# Nanobody designs against UPF0434 protein GCM10010515_62090 from Streptomyces

Target sequence: MNPDDPLLRILACPLDKGPLHLLAEEPGGGDALYNPRLRRRYPIVDGIPQLLPSSGEQVTEEEHEELLSRLSADGDPGAPRRGPRTPGATGA

Starting nanobody, numbered sequentially along the chain: QVQLQESGGGLVQAGGSLRLSCAVSGITSNDYVIYWYRQAPGKQRELVAIIYDDGDTGYADSAKGRFTISRDNTKNTVYLQMDNLKPEDTAVYYCNALDDDGQYWGQGTQVTVSS

The predicted pose of the binder on its target:
């Protein structure tokens, strides 16, 4: 996990324009971007962030807590620097 | 069917300016995002600027203060004004549009900045 990735400095949530956090290798699919303030998740498709308001998915409080835990656990070995899941973000 | 056409590229001396256009056809609402990417020879494609569906913008550090992205919803066209150009800005510039149905690429426009 790399919250200071240069791409992330360019990108903002389409709703509140605040920072987004990378979620590598989501269980249901590829990478995503997360707004923890509004609890919204935006997919990354073929390396392109899907930053329309309609593309965002609201997450439950339980998912939010899990996502916060994953984002704070950035000391894992391996290239992606994310939680204990499989290796990091696939190409884009 | 959605189509994007970039224009406005060319050869310019360092310190000069160019305005790129991305004409979007086939999207009937203003609910789309435009990304400007560029790719220099031998390098990976990189994001330069974004304009959201509501008109807010974002810029790469290499573009801040020199490039301005804007949109004219009456013409379905997005612009990238590039000022104070440097040789390292030499690249093919691509627009990418994102709407509810997917994302679309133009064919690119060459920008060459001579020293």

All structures here are computer predictions, and each outcome is calculated from the modelled interface rather than measured.

## Design 1: D31Y+Y35F

Entry note: the D31Y+Y35F variant is predicted to bind more tightly than the starting nanobody. In CDR1, D31 only grazes target L52, whereas Y31 lies against target L52, P53 and S54 and hydrogen-bonds to S54's side chain and backbone. F35 gives up a hydrogen bond to the target P49 backbone but nestles against I48 and P49. Both rings plausibly suit this largely nonpolar stretch. This becomes the working design.

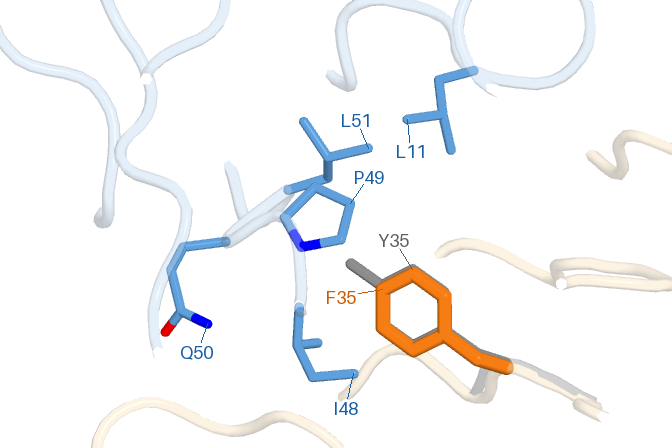
Y35F beside target I48 and P49, with the old side chain gray, the new one orange and target residues blue. Dashes in these pictures mark polar contacts in a single prediction; some don't hold up in repeat predictions, and the text doesn't count them.

## Design 2: Y32P+Y59Q

Introduced into the binder, Y32P+Y59Q lowers predicted affinity. P32 loses a faint contact with target L52, while CDR2 position 59 still skims target I10. Binder I50 and D53 gain contacts, but Y31 loses much of its hold, perhaps because the neighboring proline reshapes CDR1.

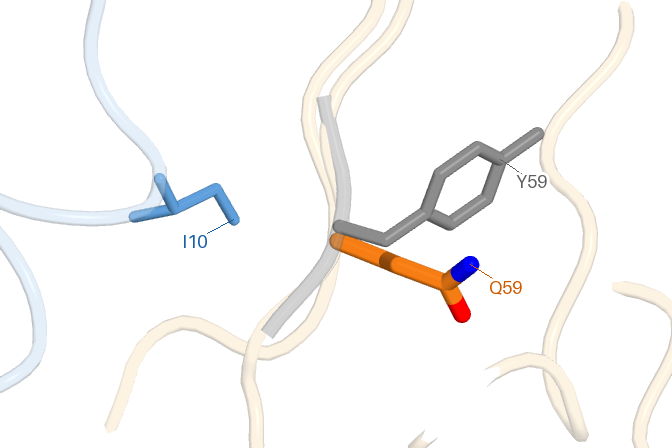
Y59Q near target I10.

## Design 3: Y31M+Y52R

What Y31M+Y52R does to modelled binding is weaken it greatly. No reliable complex emerges. Besides Y31, this removes CDR2's Y52, which touches target A12, P14, K17 and L51 and hydrogen-bonds to the A12 backbone. Arginine may be unwelcome beside the positive K17.

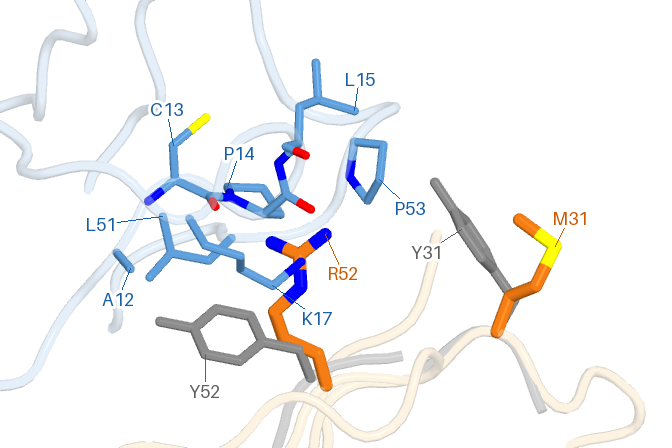
Y31M+Y52R laid onto the earlier pose, near target P14, K17 and P53.

## Design 4: D56R+D100I

Once D56R+D100I is in the sequence, expected affinity is far lower, and the binder's placement is uncertain. D56 in CDR2 forms a salt bridge with target K17, which arginine could repel. Isoleucine cannot reproduce the hydrogen bond from D100 in CDR3 to target S54.

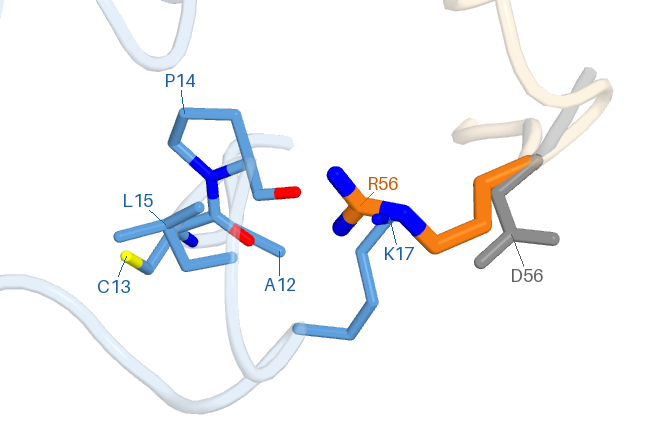
D56R laid onto the earlier pose, near target A12 and K17.

## Design 5: V33E+F35M

Entry note: V33E+F35M is predicted to bind much less tightly than the working design. CDR1's V33 rests against target L52; E33 instead touches target L51 and hydrogen-bonds to its backbone. M35 retains target I48 and P49, but binder Y52 loses packing with target A12 and K17. Placing a charge among leucines may be costly.

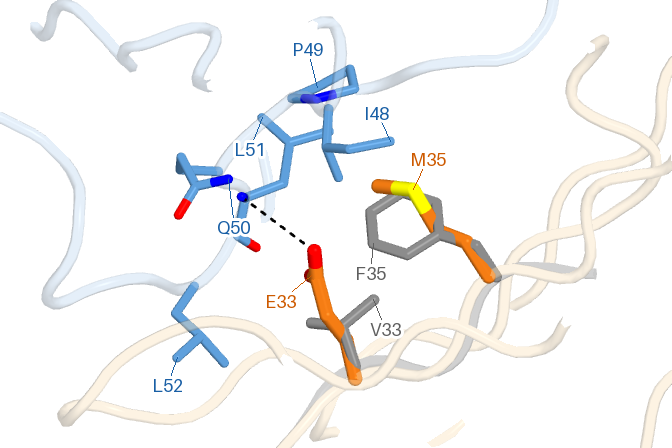
V33E+F35M beside target I48, P49, L51 and L52.

## Design 6: F35D+D56N

Introduced into the binder, F35D+D56N sharply reduces computed affinity and leaves no dependable pose. Aspartate replaces the ring facing nonpolar target I48 and P49, probably a poor match. N56 removes a charge paired with target K17.

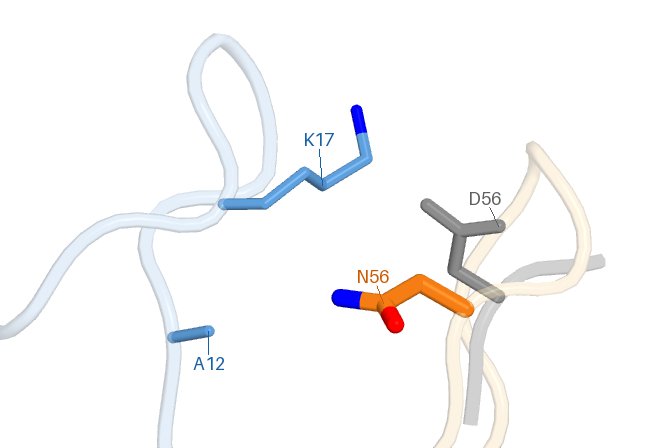
D56N near target A12 and K17.

## Design 7: Y52D+D100H

What Y52D+D100H does to predicted binding is weaken it severely, with no trustworthy docking. A short aspartate seems unlikely to span target A12, P14 and L51 as Y52 does. Whether H100 could keep the hydrogen bond to target S54 is unresolved.

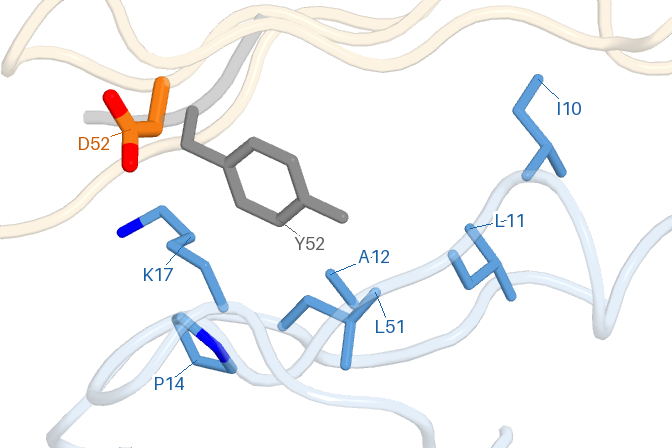
Y52D laid onto the earlier pose, near target A12, P14 and L51.

## Design 8: Y52H+L98R

Once Y52H+L98R is in, predicted affinity drops steeply and the pose is unsettled. Histidine offers a smaller ring toward target A12 and P14. In CDR3, a long, charged arginine replaces the leucine lying against target Q50, L51 and L52. Either could be responsible.

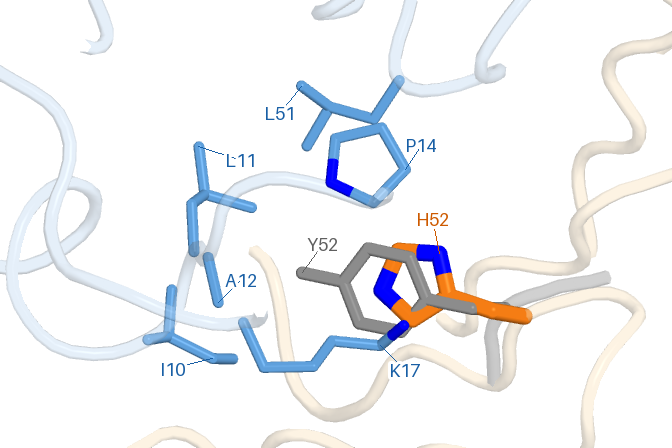
Y52H laid onto the earlier pose, near target A12, P14 and L51.

## Design 9: D56E+Y59W

Entry note: D56E+Y59W is expected to bind far more weakly than the working design. Glutamate keeps the negative charge facing target K17, and tryptophan enlarges a residue that only brushes target I10. Without a credible pose, contacts cannot explain the loss.

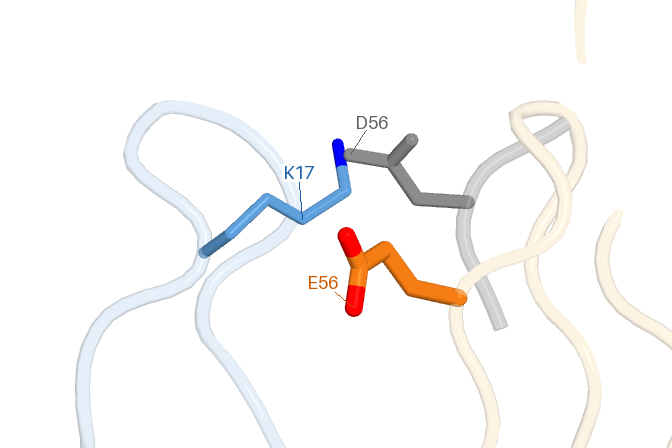
D56E near target K17.

## Design 10: D54S+Y59G

Introduced into the binder, D54S+Y59G badly compromises modelled affinity. Serine loses the salt bridge from CDR2's D54 to target K17, while G59 remains marginal to target I10. Binder Y31 also loses its packing and hydrogen bonds with target S54, suggesting the disturbance spreads beyond CDR2.

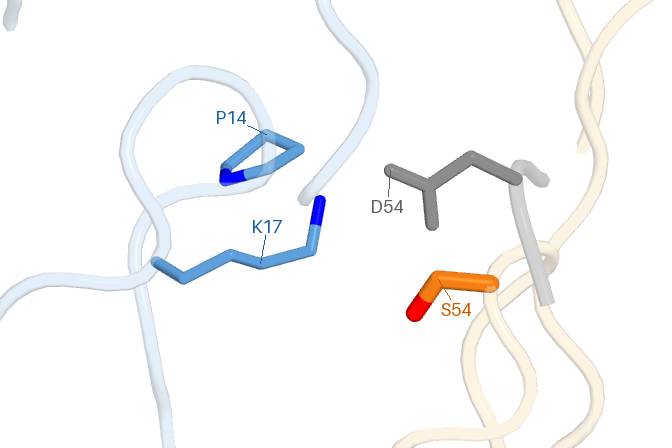
D54S near target P14 and K17.

## Design 11: F35N+Y52M

What F35N+Y52M does to computed binding is weaken it drastically. The complex cannot be modelled with confidence. Polar asparagine probably suits target I48 and P49 poorly, and methionine lacks the hydroxyl Y52 can offer the target A12 backbone.

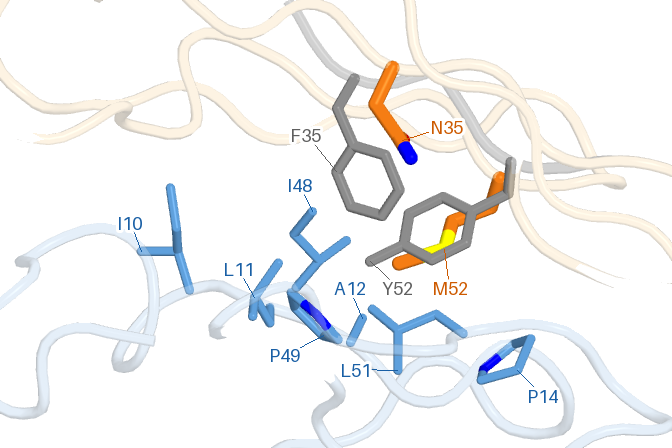
F35N+Y52M near target A12, P14, I48 and P49.

## Design 12: Y31L+Y32K

Once Y31L+Y32K is present, expected affinity is much lower, with no convincing pose. Leucine cannot make Y31's side-chain hydrogen bonding to target S54, and K32 adds charge at a position that grazes target L52.

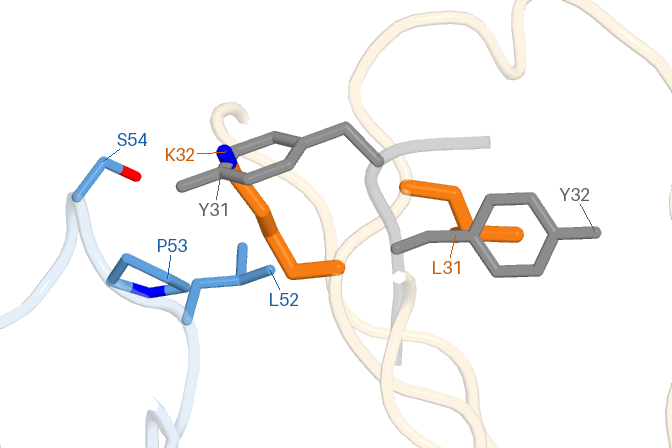
Y31L+Y32K laid onto the earlier pose, near target L52, P53 and S54.

## Design 13: Y31S+L98K

Entry note: Y31S+L98K is predicted to bind less tightly than the working design. S31 keeps a hydroxyl but appears too short, merely brushing target L52. K98 touches and hydrogen-bonds to target Q50 but gives up the leucine's contacts with target L51 and L52.

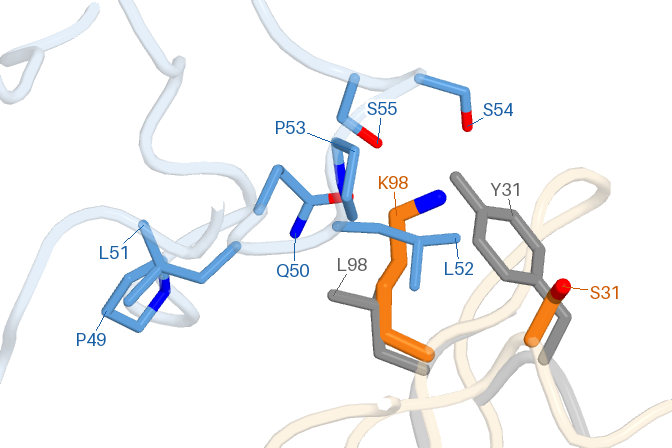
Y31S+L98K beside target Q50, L51, L52 and S54.

## Design 14: Y31W+Y52L

Introduced into the binder, Y31W+Y52L greatly reduces predicted affinity, and no reliable arrangement is found. Both replacements are hydrophobic, but neither has the tyrosine hydroxyl, which may matter near target S54 and A12.

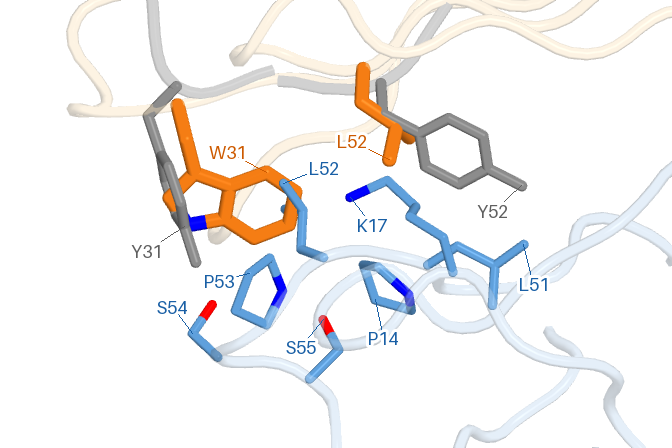
Y31W+Y52L laid onto the earlier pose, near target P14, L51 and S54.

## Design 15: L98N+D100N

What L98N+D100N does to predicted binding is strengthen it. N98 trades contact with target L51 and L52 for a hydrogen bond to target Q50, and N100 keeps the bond to target S54. Binder I50 gains target L11, while Y52 loses target K17. Small neutral amides may suit this polar edge, though the swaps' effects cannot be separated. This becomes the working design.

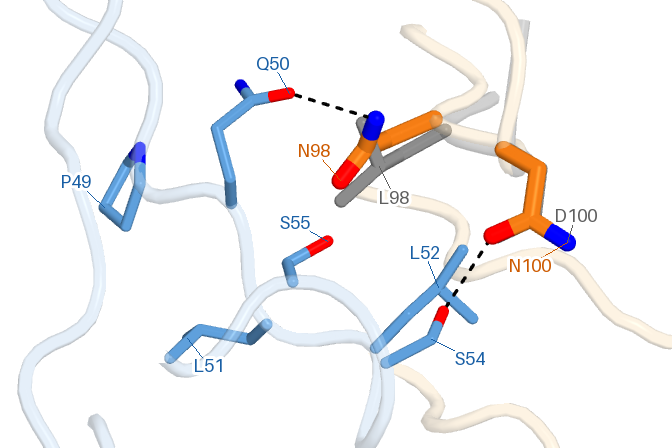
L98N+D100N beside target Q50, L52 and S54.

## Design 16: V33I+N98K

Once V33I+N98K is in the sequence, computed affinity is far lower. I33 adds target L51 to its L52 contact, K98 keeps the bond to target Q50 and reaches L52, and binder Q103 also bonds to Q50. Binder Y52, however, loses target P14. The larger side chains may displace the binder, but the contacts do not explain so large a drop.

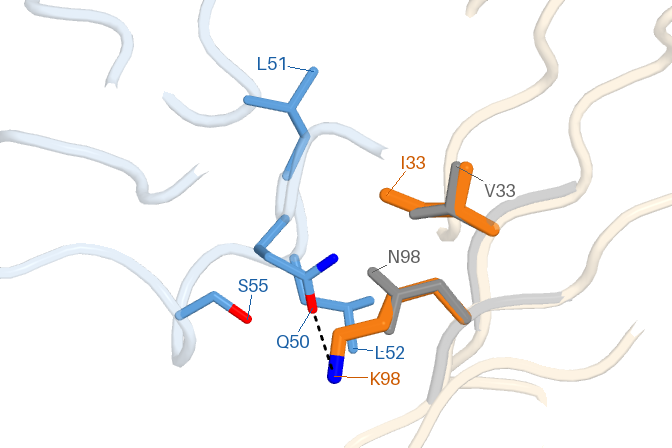
V33I+N98K near target Q50, L51 and L52, with the old binder laid onto the new pose.

## Design 17: Y31D+Y52R

Entry note: Y31D+Y52R is predicted to bind much less tightly than the working design. D31 again only skims target L52. R52 preserves the bond to the target A12 backbone but loses P14 and L51 and sits near the like-charged K17, so that bond alone appears insufficient. Binder I50 and A60 also lose target L11 and I10, respectively.

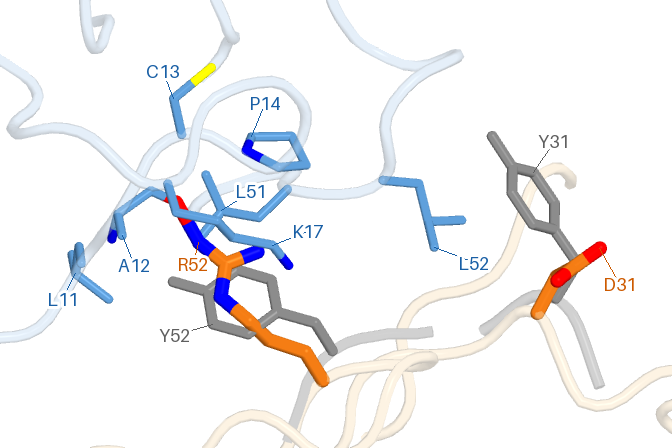
Y31D+Y52R near target A12, P14, K17 and L52.

## Design 18: Y31Q+G58L

Introduced into the binder, Y31Q+G58L lowers expected affinity. Q31 loses target P53 and S54 and scarcely reaches L52. In CDR2, G58 grazes target I10, whereas L58 meets L11 and A12. Binder N98 gains a bond to the target P49 backbone, but L47, I50 and A60 lose contacts with target I10 or L11, perhaps nudged away by the added bulk.

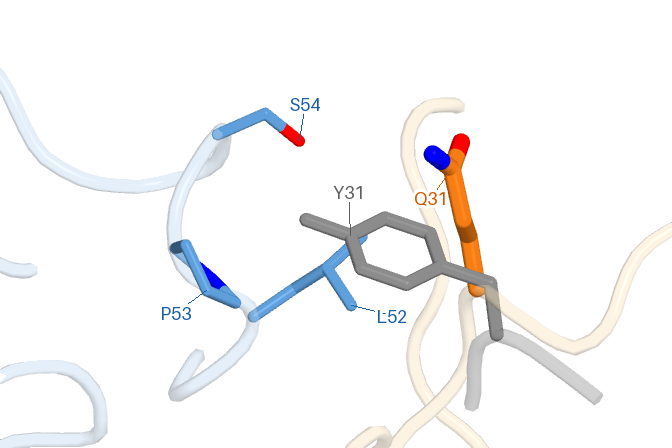
Y31Q near target L52, P53 and S54.

## Design 19: D56Y+D99I

What D56Y+D99I does to modelled binding is strengthen it. Y56 gives up the salt bridge to target K17 but still lies against it, plausibly ring against lysine chain. CDR3 position 99 only brushes target L52, before and after. Binder N98 exchanges its bond to target Q50 for one to the P49 backbone and touches L52. Binder D53 shifts from target L52 to P53, and N100 loses its bond to target S54. Neither swap can be credited alone, and both are kept.

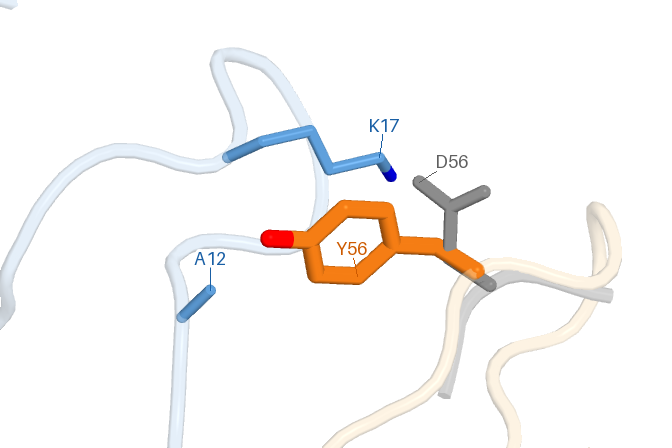
D56Y near target A12 and K17.

## The final design

Design 19 is the best overall, carrying D31Y+Y35F+D56Y+L98N+D99I+D100N. It is predicted to bind far more tightly than the starting nanobody, with a confidently modelled interface.

Final sequence: QVQLQESGGGLVQAGGSLRLSCAVSGITSNYYVIFWYRQAPGKQRELVAIIYDDGYTGYADSAKGRFTISRDNTKNTVYLQMDNLKPEDTAVYYCNANINDGQYWGQGTQVTVSS

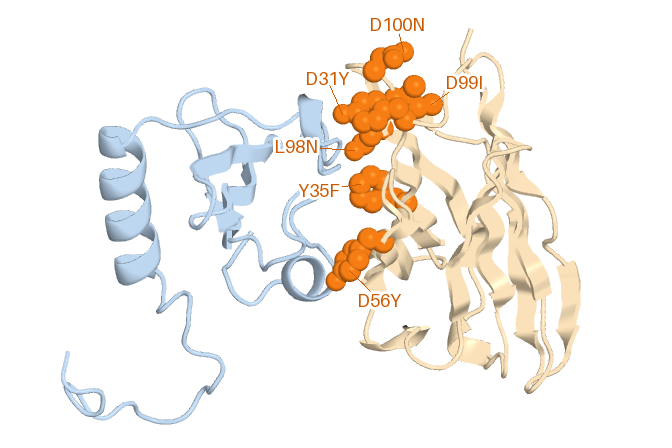
The final complex, with the target pale blue, the binder pale orange and side chains that differ from the start as orange spheres.

## What this target wants

Because every design changes a pair of residues, single-position preferences are inferences. The predictions favor tyrosines at binder positions 31 and 52, combining a broad ring with hydrogen bonding. Y31 covers target L52 to S54, and Y52 covers target A12, P14 and L51. Every design replacing either tyrosine fares worse.

Nonpolar side chains appear to suit the surrounding surface. Binder V33 meets target L52, and F35, Y37 and W105 gather around target I48. Binder L47, I50 and A60 cover target L7, I10 and L11.

The favored design keeps salt bridges from binder D54 to target K17 and from D61 to target R9, while position 56 accepts tyrosine in place of an acid. At binder position 98, it uses a compact asparagine that hydrogen-bonds to the backbone of target P49 and L51.

The predictions argue against positive charge near target K17, acidic or small polar residues at binder positions 33 and 35, and lysine or arginine at 98. Swaps at binder positions 32 and 59 also warrant caution: despite their faint contacts, every design altering them has lower predicted affinity.